Researcher: The target is a bacterial transcriptional regulator: MPHRKVTAIIRSDALEKVESRLQEFGVRGISVSRVKGYGEYANFYARDWLTSHARIEIFTAAEHAEQIVAAIIDAAHVGQAGDGIVAILPVEKLYRIRSRAEAFAGEI

The starting binder is a nanobody: QVQLQESGGGLVQPGGSLRLSCAASGSGTSFYSYGWYRQPPGKQREWVATILRKGRPLYADSVKGRFAISRDNAKNTVYLQMNDLKPEDTAVYYCNAIDNDDNSWGQGTQVTVSS

A model of the two together, with the target as the first chain:
């Protein structure tokens, strides 16, 4: 499988730094959405007990996925609960809507 | 678009050191991020290290503490200093340059770690 999806859930306050590192790497494009959830140190007594996090999604060549994960961790890590998670998922097929065609292995 | 040429490979004993060089030519060479990959005999190419546009390095776990990547934008050259080499470091090493729409590879240099 020539493509991967890197997906990360990170603290919202780490988003700008993570975006900067990904741009320094040369990632072609990313998708960012705001999510709410809880993890290790959820504060159930806060006004909004679900913590705010950002979700990043990146489609990439399989050979670049580990570098992207390393860049995300490097930017988002502070060593405390709530730092987040990042995963690499296989992509069975990837299509470009503009061309109505399947993407090449080196095409990102 | 850049063109890449690796050099510095060779035969070394376990525990030895080598420095690989990757000479970049073409337009915008300082704007790229650069990576080193390796292909062990009979295996898939694997990521080793990357140096970002602003000089921050990233490493695969297998080489952390032993390898150091650096770049010299004045010479348009990327280096991989490999210390404490092990037989499992034996591979063809490739340089890679990445910018948004450009993904360029060198032809590789052989590193062999053998007693």
């Amino acid at each position: 499988m020539p493509h991967r999806k890197v997906t990360a859930i990170i603290r919202s306050d780490a988003l700008e730094k993570v975006e900067s590192r990904l741009q320094e790497f040369g990632v072609r494009g990313i998708s960012v959405s705001r999510v709410k959830g809880y993890g290790e140190y959820a504060n159930f007594y806060a006004r909004d007990w679900l913590t705010s996090h950002a979700r990043i999604e990146i489609f990439t060549a399989a050979e670049h996925a580990e570098q992207i994960v390393a860049a995300i961790i490097d930017a988002a890590h502070v060593g405390q609960a709530g730092d987040g998670i990042v995963a690499i998922l296989p992509v069975e097929k990837l299509y470009r809507i503009r061309s109505r065609a399947e993407a090449f292995a080196g095409e990102i | 678009q850049v063109q890449l040429q690796e050099s510095g490979g060779g035969l070394v004993q376990p525990g030895g050191s080598l420095r690989l060089s990757c000479a970049a030519s073409g337009s915008g060479t300082s704007f790229y991020s650069y990576g080193w990959y390796r292909q062990p005999p009979g295996k898939q190419r694997e990521w080793v290290a990357t140096i970002l546009r602003k000089g921050r390095p990233l490493y695969a776990d297998s080489v952390k503490g032993r390898f150091a990547i650096s770049r010299d934008n004045a010479k348009n050259t990327v280096y991989l200093q490999m210390n404490d080499l092990k037989p499992e470091d034996t591979a063809v090493y490739y340089c890679n340059a990445i910018d948004n729409d450009d993904n360029s590879w060198g032809q590789g240099t052989q590193v062999t770690v053998s007693s």

Where do they meet?

Modeller: The structures and binding effects here all come from calculation, not experiment. Residues are numbered sequentially along each chain, without an antibody scheme.

The site spans two helical stretches of the target and an adjoining loop. Target Phe25 lies against binder Ser33 in CDR1, Thr50 and Leu52 in CDR2, and Ile98 in CDR3. The binder's framework residues Tyr37 and Trp47 hydrogen-bond to target Gln67, while its Leu58 covers target Ala70, Ala71 and Asp74. Salt bridges link binder Arg56 to target Asp74 and binder Asp101 to target Arg28.

Researcher: What happens with Arg56 to Trp and Leu58 to Ile, both in the binder's CDR2?

Modeller: Predicted affinity is lower than for the parent sequence, meaning the best design so far. Trp56 still touches target Arg21 and Asp74, but offers Asp74 a hydrogen bond in place of a salt bridge, and Ile58 no longer reaches that aspartate. Binder Asp101 also loses its bridge to target Arg28. The lost charge pairing may outweigh new contacts from CDR1 and CDR3.

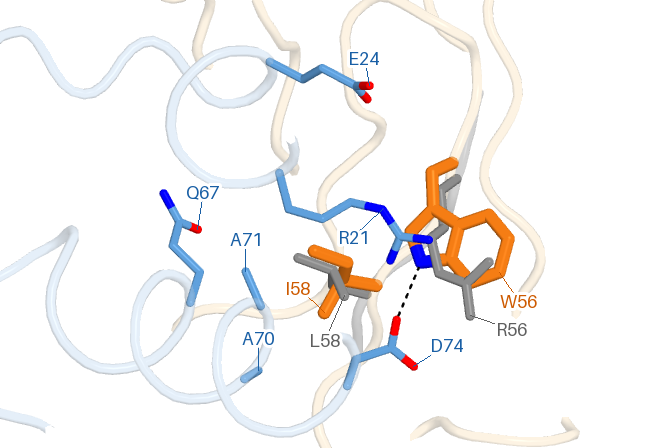
Arg56 to Trp and Leu58 to Ile, with old side chains gray, new ones orange, and target residues including Arg21 and Asp74 blue. These views use one predicted model apiece and draw its polar contacts as dashes; the description keeps to bonds found in a majority of the models.

Researcher: And Ser33 to Lys in CDR1, with Asn100 to Ser in CDR3?

Modeller: That is expected to hurt badly. The mutant has no reliable docking position, so its contacts are unknown. In the parent sequence, Ser33 rests on target Phe25 and hydrogen-bonds to its backbone, while Asn100 only grazes the target's Gly26 to Arg28 loop. A charge beside Phe25 may be unwelcome, but neither swap is isolated.

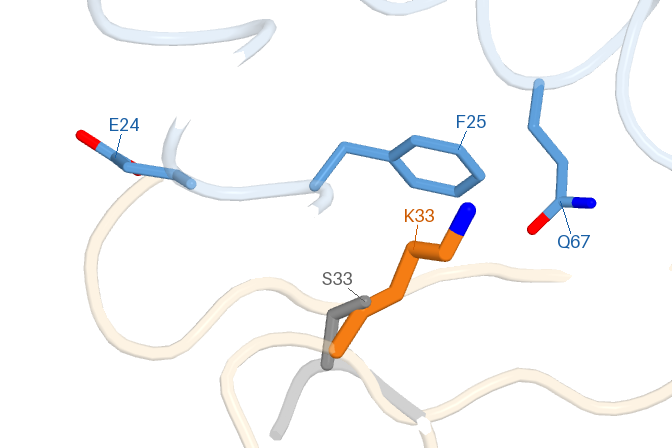
Ser33 to Lys, overlaid on the parent pose near target Glu24, Phe25 and Gln67.

Researcher: What about Ser33 to Arg with Arg56 to Ala?

Modeller: The calculation strongly disfavors it and finds no convincing bound arrangement. Alanine cannot keep the salt bridge to target Asp74, and Arg33 would bring a charge up to target Phe25. Either could be responsible.

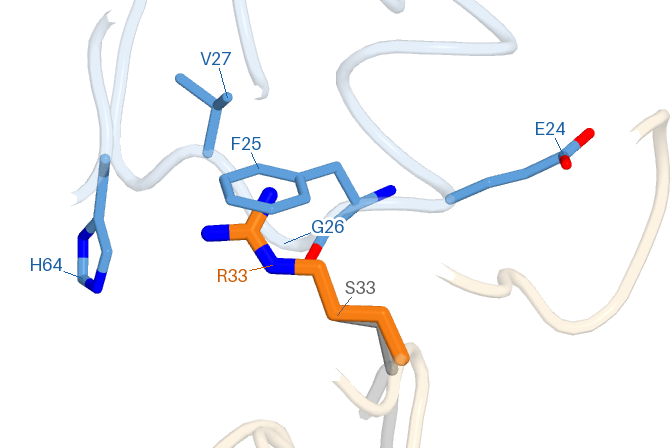
Ser33 to Arg, placed on the parent pose beside target Phe25, Gly26 and His64.

Researcher: How does Ser33 to Asp fare alongside Arg53 to Gly in CDR2?

Modeller: Predicted affinity is far lower, and the binder's placement is uncertain. Glycine removes the arginine that lay against target Glu24, at a position that hydrogen-bonded to the backbone of target Gln23. Aspartate would add negative charge near Glu24, so repulsion may compound that loss.

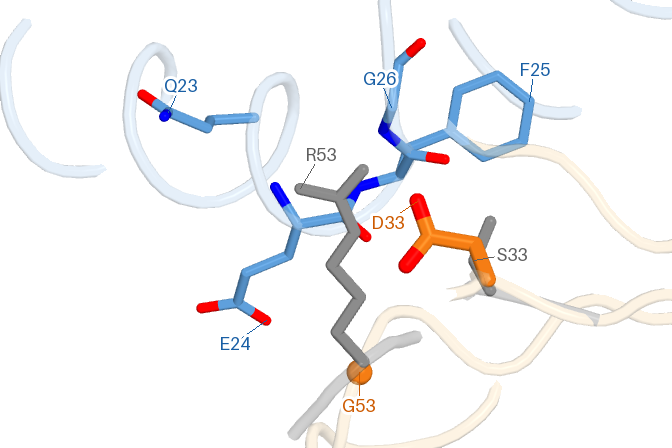
Ser33 to Asp and Arg53 to Gly on the parent pose, with target Gln23 through Gly26.

Researcher: Suppose we pair Arg53 to Thr with Leu58 to Ile.

Modeller: Predicted affinity is about unchanged, and the parent sequence stays. Thr53 makes no lasting contact, while Ile58 keeps leucine's partners and adds target Phe25. The backbone of binder Asn100 gains a hydrogen bond to target Arg28. Either Arg53 contributes little or these gains offset its loss.

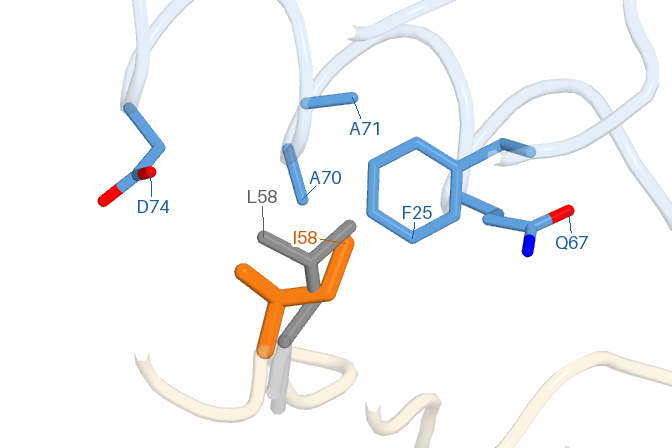
Leu58 to Ile among target Phe25, Ala70, Ala71 and Asp74.

Researcher: What do Lys54 to Arg and Leu58 to Lys do in CDR2?

Modeller: They are expected to hurt, and the binder docks differently. Arg54 loses the contact lysine had with target Glu24. Lys58 leaves the target's Ala70 and Ala71 and only brushes its Glu63, Glu66 and Gln67. Those alanines offer a nonpolar surface that probably suits leucine better than a charged side chain.

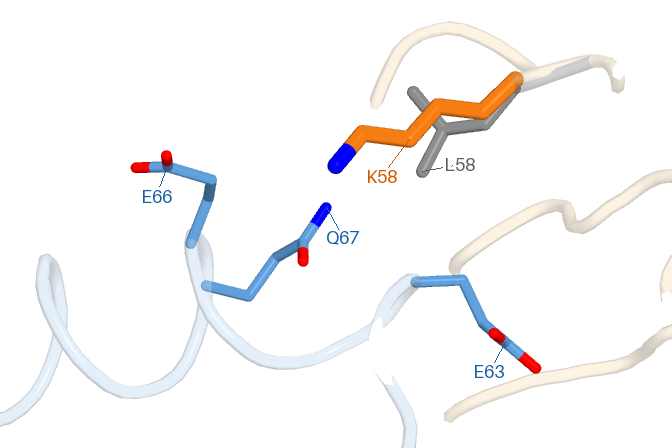
Leu58 to Lys near target Glu63, Glu66 and Gln67, with the parent binder overlaid on the new pose.

Researcher: And Ser33 to Asp together with Arg56 to Tyr?

Modeller: This mutant is heavily disfavored by the calculation, with no dependable pose. Neutral tyrosine cannot replace arginine's charge pairing with target Asp74. Asp33 also appeared in an earlier mutant that lost its pose, which casts suspicion on it without isolating it.

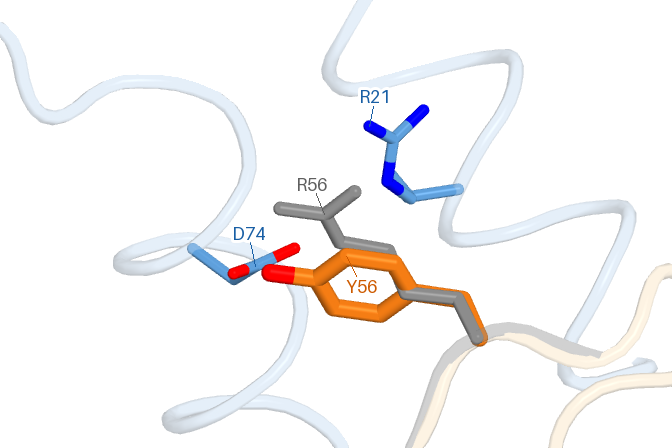
Arg56 to Tyr, superimposed on the parent pose by target Arg21 and Asp74.

Researcher: What about Asp101 to Gly and Asn103 to Asp in CDR3?

Modeller: Predicted affinity is much higher, and this mutant becomes the parent sequence. Gly101 gives up the salt bridge to target Arg28, but binder Asp102 takes it over. The backbones of binder Gly101 and Asn100 now hydrogen-bond to the backbone of target Gly26, and Asn100's also bonds to Arg28. Where Asn103 hardly reached target His64, Asp103 rests against it and forms a hydrogen bond.

Glycine's flexibility may let the loop settle closer, while aspartate is a good acceptor for histidine. The swaps share the credit, which comes despite a lost hydrogen bond between binder Thr50 and target Gln67.

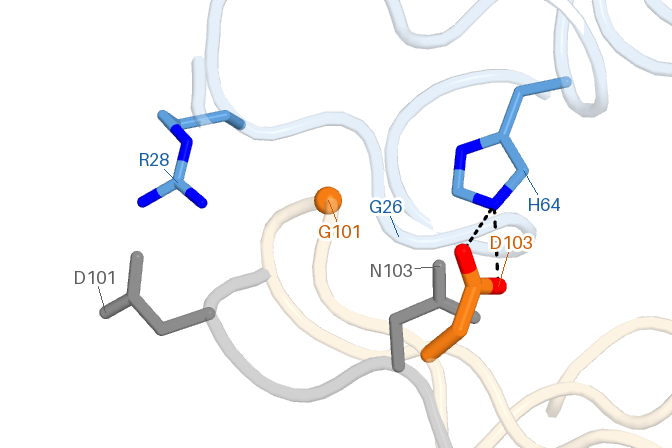
Asp101 to Gly and Asn103 to Asp by target Gly26, Arg28 and His64, with the earlier binder overlaid on the new pose.

Researcher: On that new parent sequence, how do Ser33 to Ile and Thr50 to Arg fare?

Modeller: They are expected to hurt severely, and no trustworthy complex emerges. Both original residues are small and sit against target Phe25. A branched isoleucine and a long, charged arginine together may not fit around that ring.

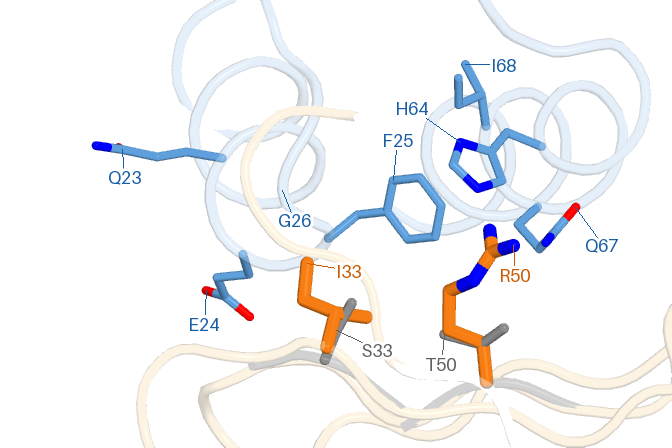
Ser33 to Ile and Thr50 to Arg on the parent pose, near target Phe25, His64 and Gln67.

Researcher: Take Leu52 to Val with Arg56 to Asp.

Modeller: Predicted affinity drops steeply, with no settled pose. Valine has less reach than the leucine lying on target Glu24 and Phe25. Asp56 would face target Asp74 with a like charge, plausibly turning attraction into repulsion.

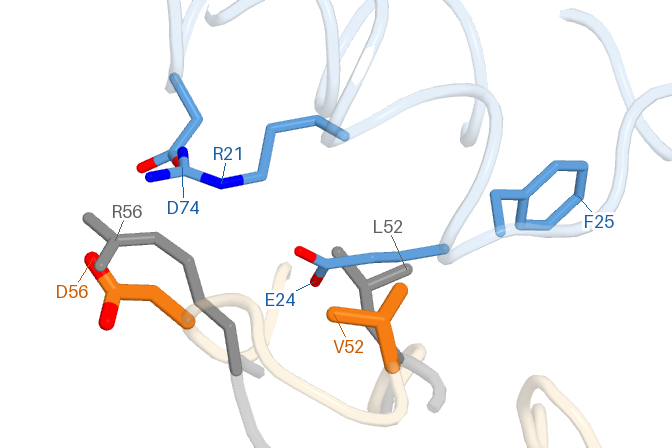
Leu52 to Val and Arg56 to Asp on the parent pose, with target Arg21, Glu24, Phe25 and Asp74.

Researcher: And Asp99 to Asn with Asn100 to Lys, in CDR3?

Modeller: The calculation favors this pair, and both swaps join the parent sequence. Position 99 still only skims target Gly26. Lys100 keeps the backbone hydrogen bonds to target Gly26 and Arg28, though it no longer packs against the latter, and binder Leu52 gains contact with target Arg21. These contacts don't readily explain the gain. A more positive binder might suit the site's acidic residues, but no new salt bridge appears.

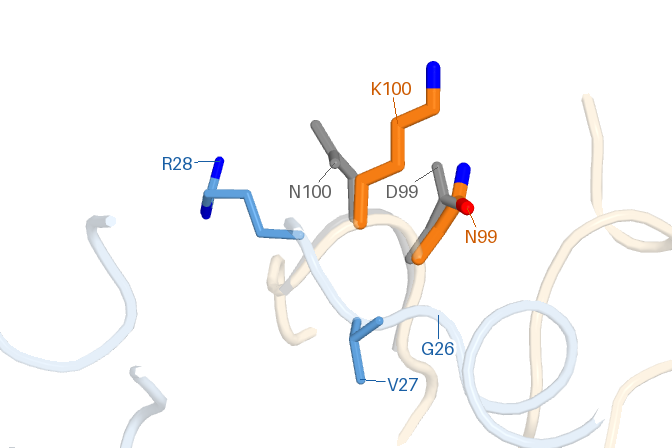
Asp99 to Asn and Asn100 to Lys beside target Gly26, Val27 and Arg28.

Researcher: What comes of Lys54 to Phe with Leu58 to Ile?

Modeller: Much lower predicted affinity. Phe54 still touches target Glu24 but cannot complement its charge. Ile58 keeps target Ala71 while losing Ala70 and Asp74. Binder Lys100 loses its backbone bond to target Arg28, although binder Tyr37 and Ile98 gain contacts. Since Ile58 was tolerated in one earlier pairing, the cost may come from Phe54 or from the combination in this parent sequence.

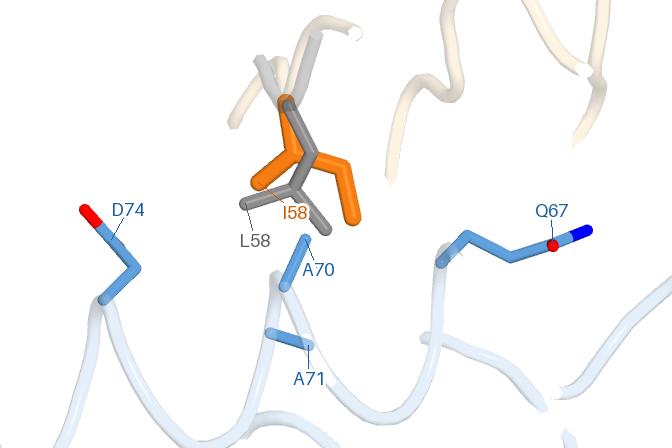
Leu58 to Ile with target Gln67, Ala70, Ala71 and Asp74.

Researcher: How about Leu52 to Glu and Asn99 to Ile?

Modeller: The pair is disfavored by the calculation. Glu52 forms a salt bridge with target Arg21 and still touches Phe25, but sits near the target's negative Glu24. Ile99 has no stable contact, and binder Ser33 shifts its hydrogen bond from the backbone of target Phe25 to that of Glu24. Repulsion and the cost of burying a charge may outweigh the new bridge.

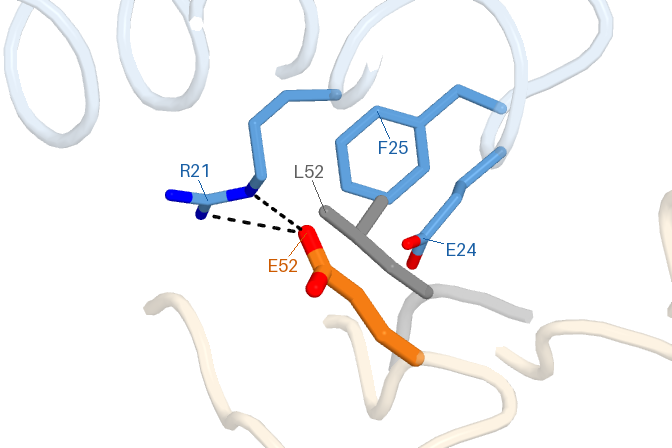
Leu52 to Glu amid target Arg21, Glu24 and Phe25.

Researcher: What of Lys54 to Arg with Lys100 to Met?

Modeller: This mutant is expected to hurt binding. Arg54 stays against target Glu24. Met100 retains the backbone bond to target Gly26 but loses the one to Arg28, and binder Leu52 slips off target Arg21. Those losses or the missing positive charge could matter, though Arg54 also featured in an earlier disfavored mutant.

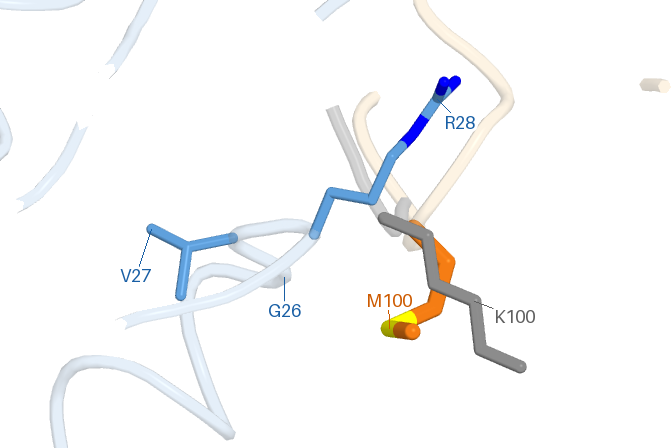
Lys100 to Met next to target Gly26, Val27 and Arg28.

Researcher: And Ser33 to Pro with Asp103 to Glu?

Modeller: The calculation is essentially indifferent, so the parent sequence is kept. Pro33 gives up serine's hydrogen bond and packing with target Phe25 and leans on Glu24 instead. Glu103 preserves the hydrogen bond to target His64, though not the packing. New bonds from binder Tyr37 to His64 and binder Thr50 to target Gln67 may compensate. Serine's hydrogen bond thus appears dispensable here.

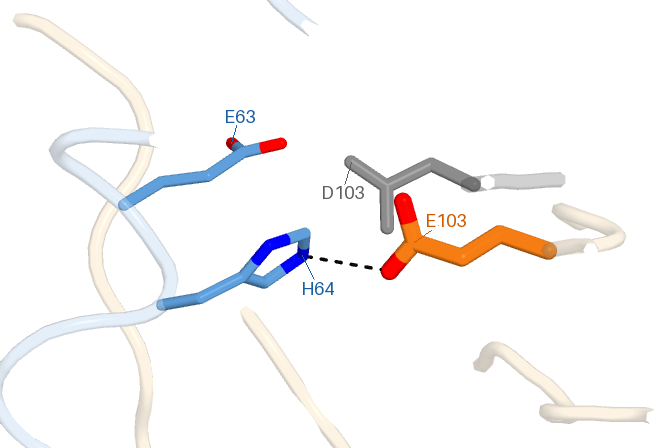
Asp103 to Glu beside target Glu63 and His64.

Researcher: What happens with Ser33 to Trp and Leu58 to Tyr?

Modeller: Predicted affinity is lower, although both positions gain contacts. Trp33 keeps the backbone bond to target Phe25 and also reaches His64 and Gln67, while Tyr58 hydrogen-bonds to target Arg21 and Asp74. However, binder Thr50 leaves Phe25, binder Leu52 leaves Arg21, and binder Arg53 loses a backbone bond with target Glu24. The large rings may make their contacts by displacing their neighbours.

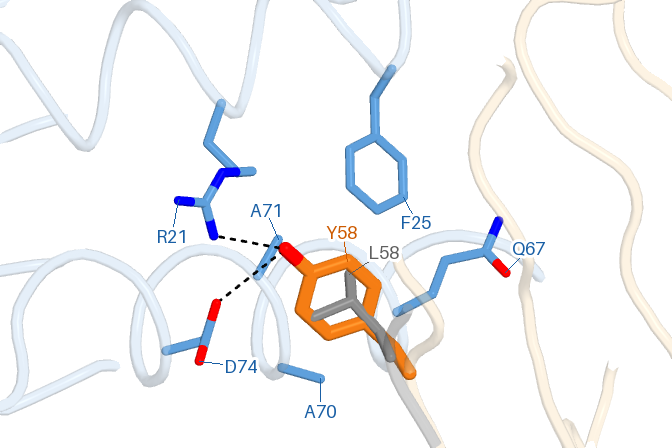
Leu58 to Tyr among target Arg21, Phe25, Ala70, Ala71 and Asp74.

Researcher: Which design comes out best overall?

Modeller: The one carrying Asp99 to Asn, Asn100 to Lys, Asp101 to Gly and Asn103 to Asp. Its predicted affinity is far higher than the starting binder's, and its interface is modelled with confidence.

Its sequence is: QVQLQESGGGLVQPGGSLRLSCAASGSGTSFYSYGWYRQPPGKQREWVATILRKGRPLYADSVKGRFAISRDNAKNTVYLQMNDLKPEDTAVYYCNAINKGDDSWGQGTQVTVSS

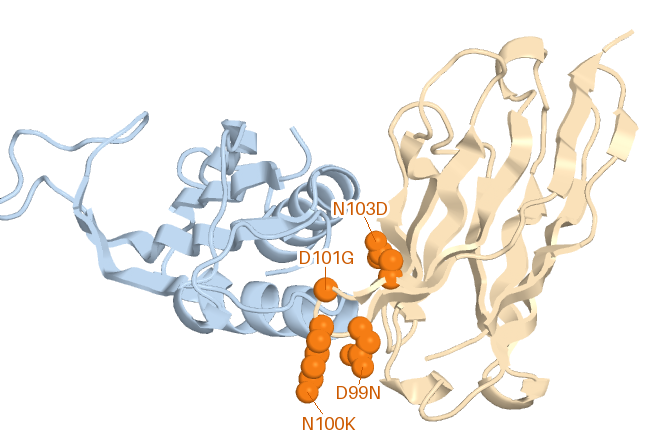
The whole final complex, with the target pale blue, the binder pale orange, and side chains that differ from the start as orange spheres.

Researcher: So what does this target want from a binder?

Modeller: The predictions favor uncharged side chains around target Phe25, supplied by binder Ser33, Thr50, Leu52 and Ile98. Along the target's Glu63 to Asp74 helix, they favor keeping the binder's aromatic Tyr37 and Trp47, aliphatic Leu58 and positive Arg56. In CDR3 they favor Asn99, Lys100 and Gly101, with backbone bonding to the target's Gly26 and Arg28, followed by Asp102 for Arg28 and an acidic residue at 103 for target His64.

They disfavor mutants that put a charge at binder positions 33, 50, 52 or 58, replace Lys54 or Arg56, or place large rings at both 33 and 58. Because every swap came with a partner, each single-position preference remains an inference.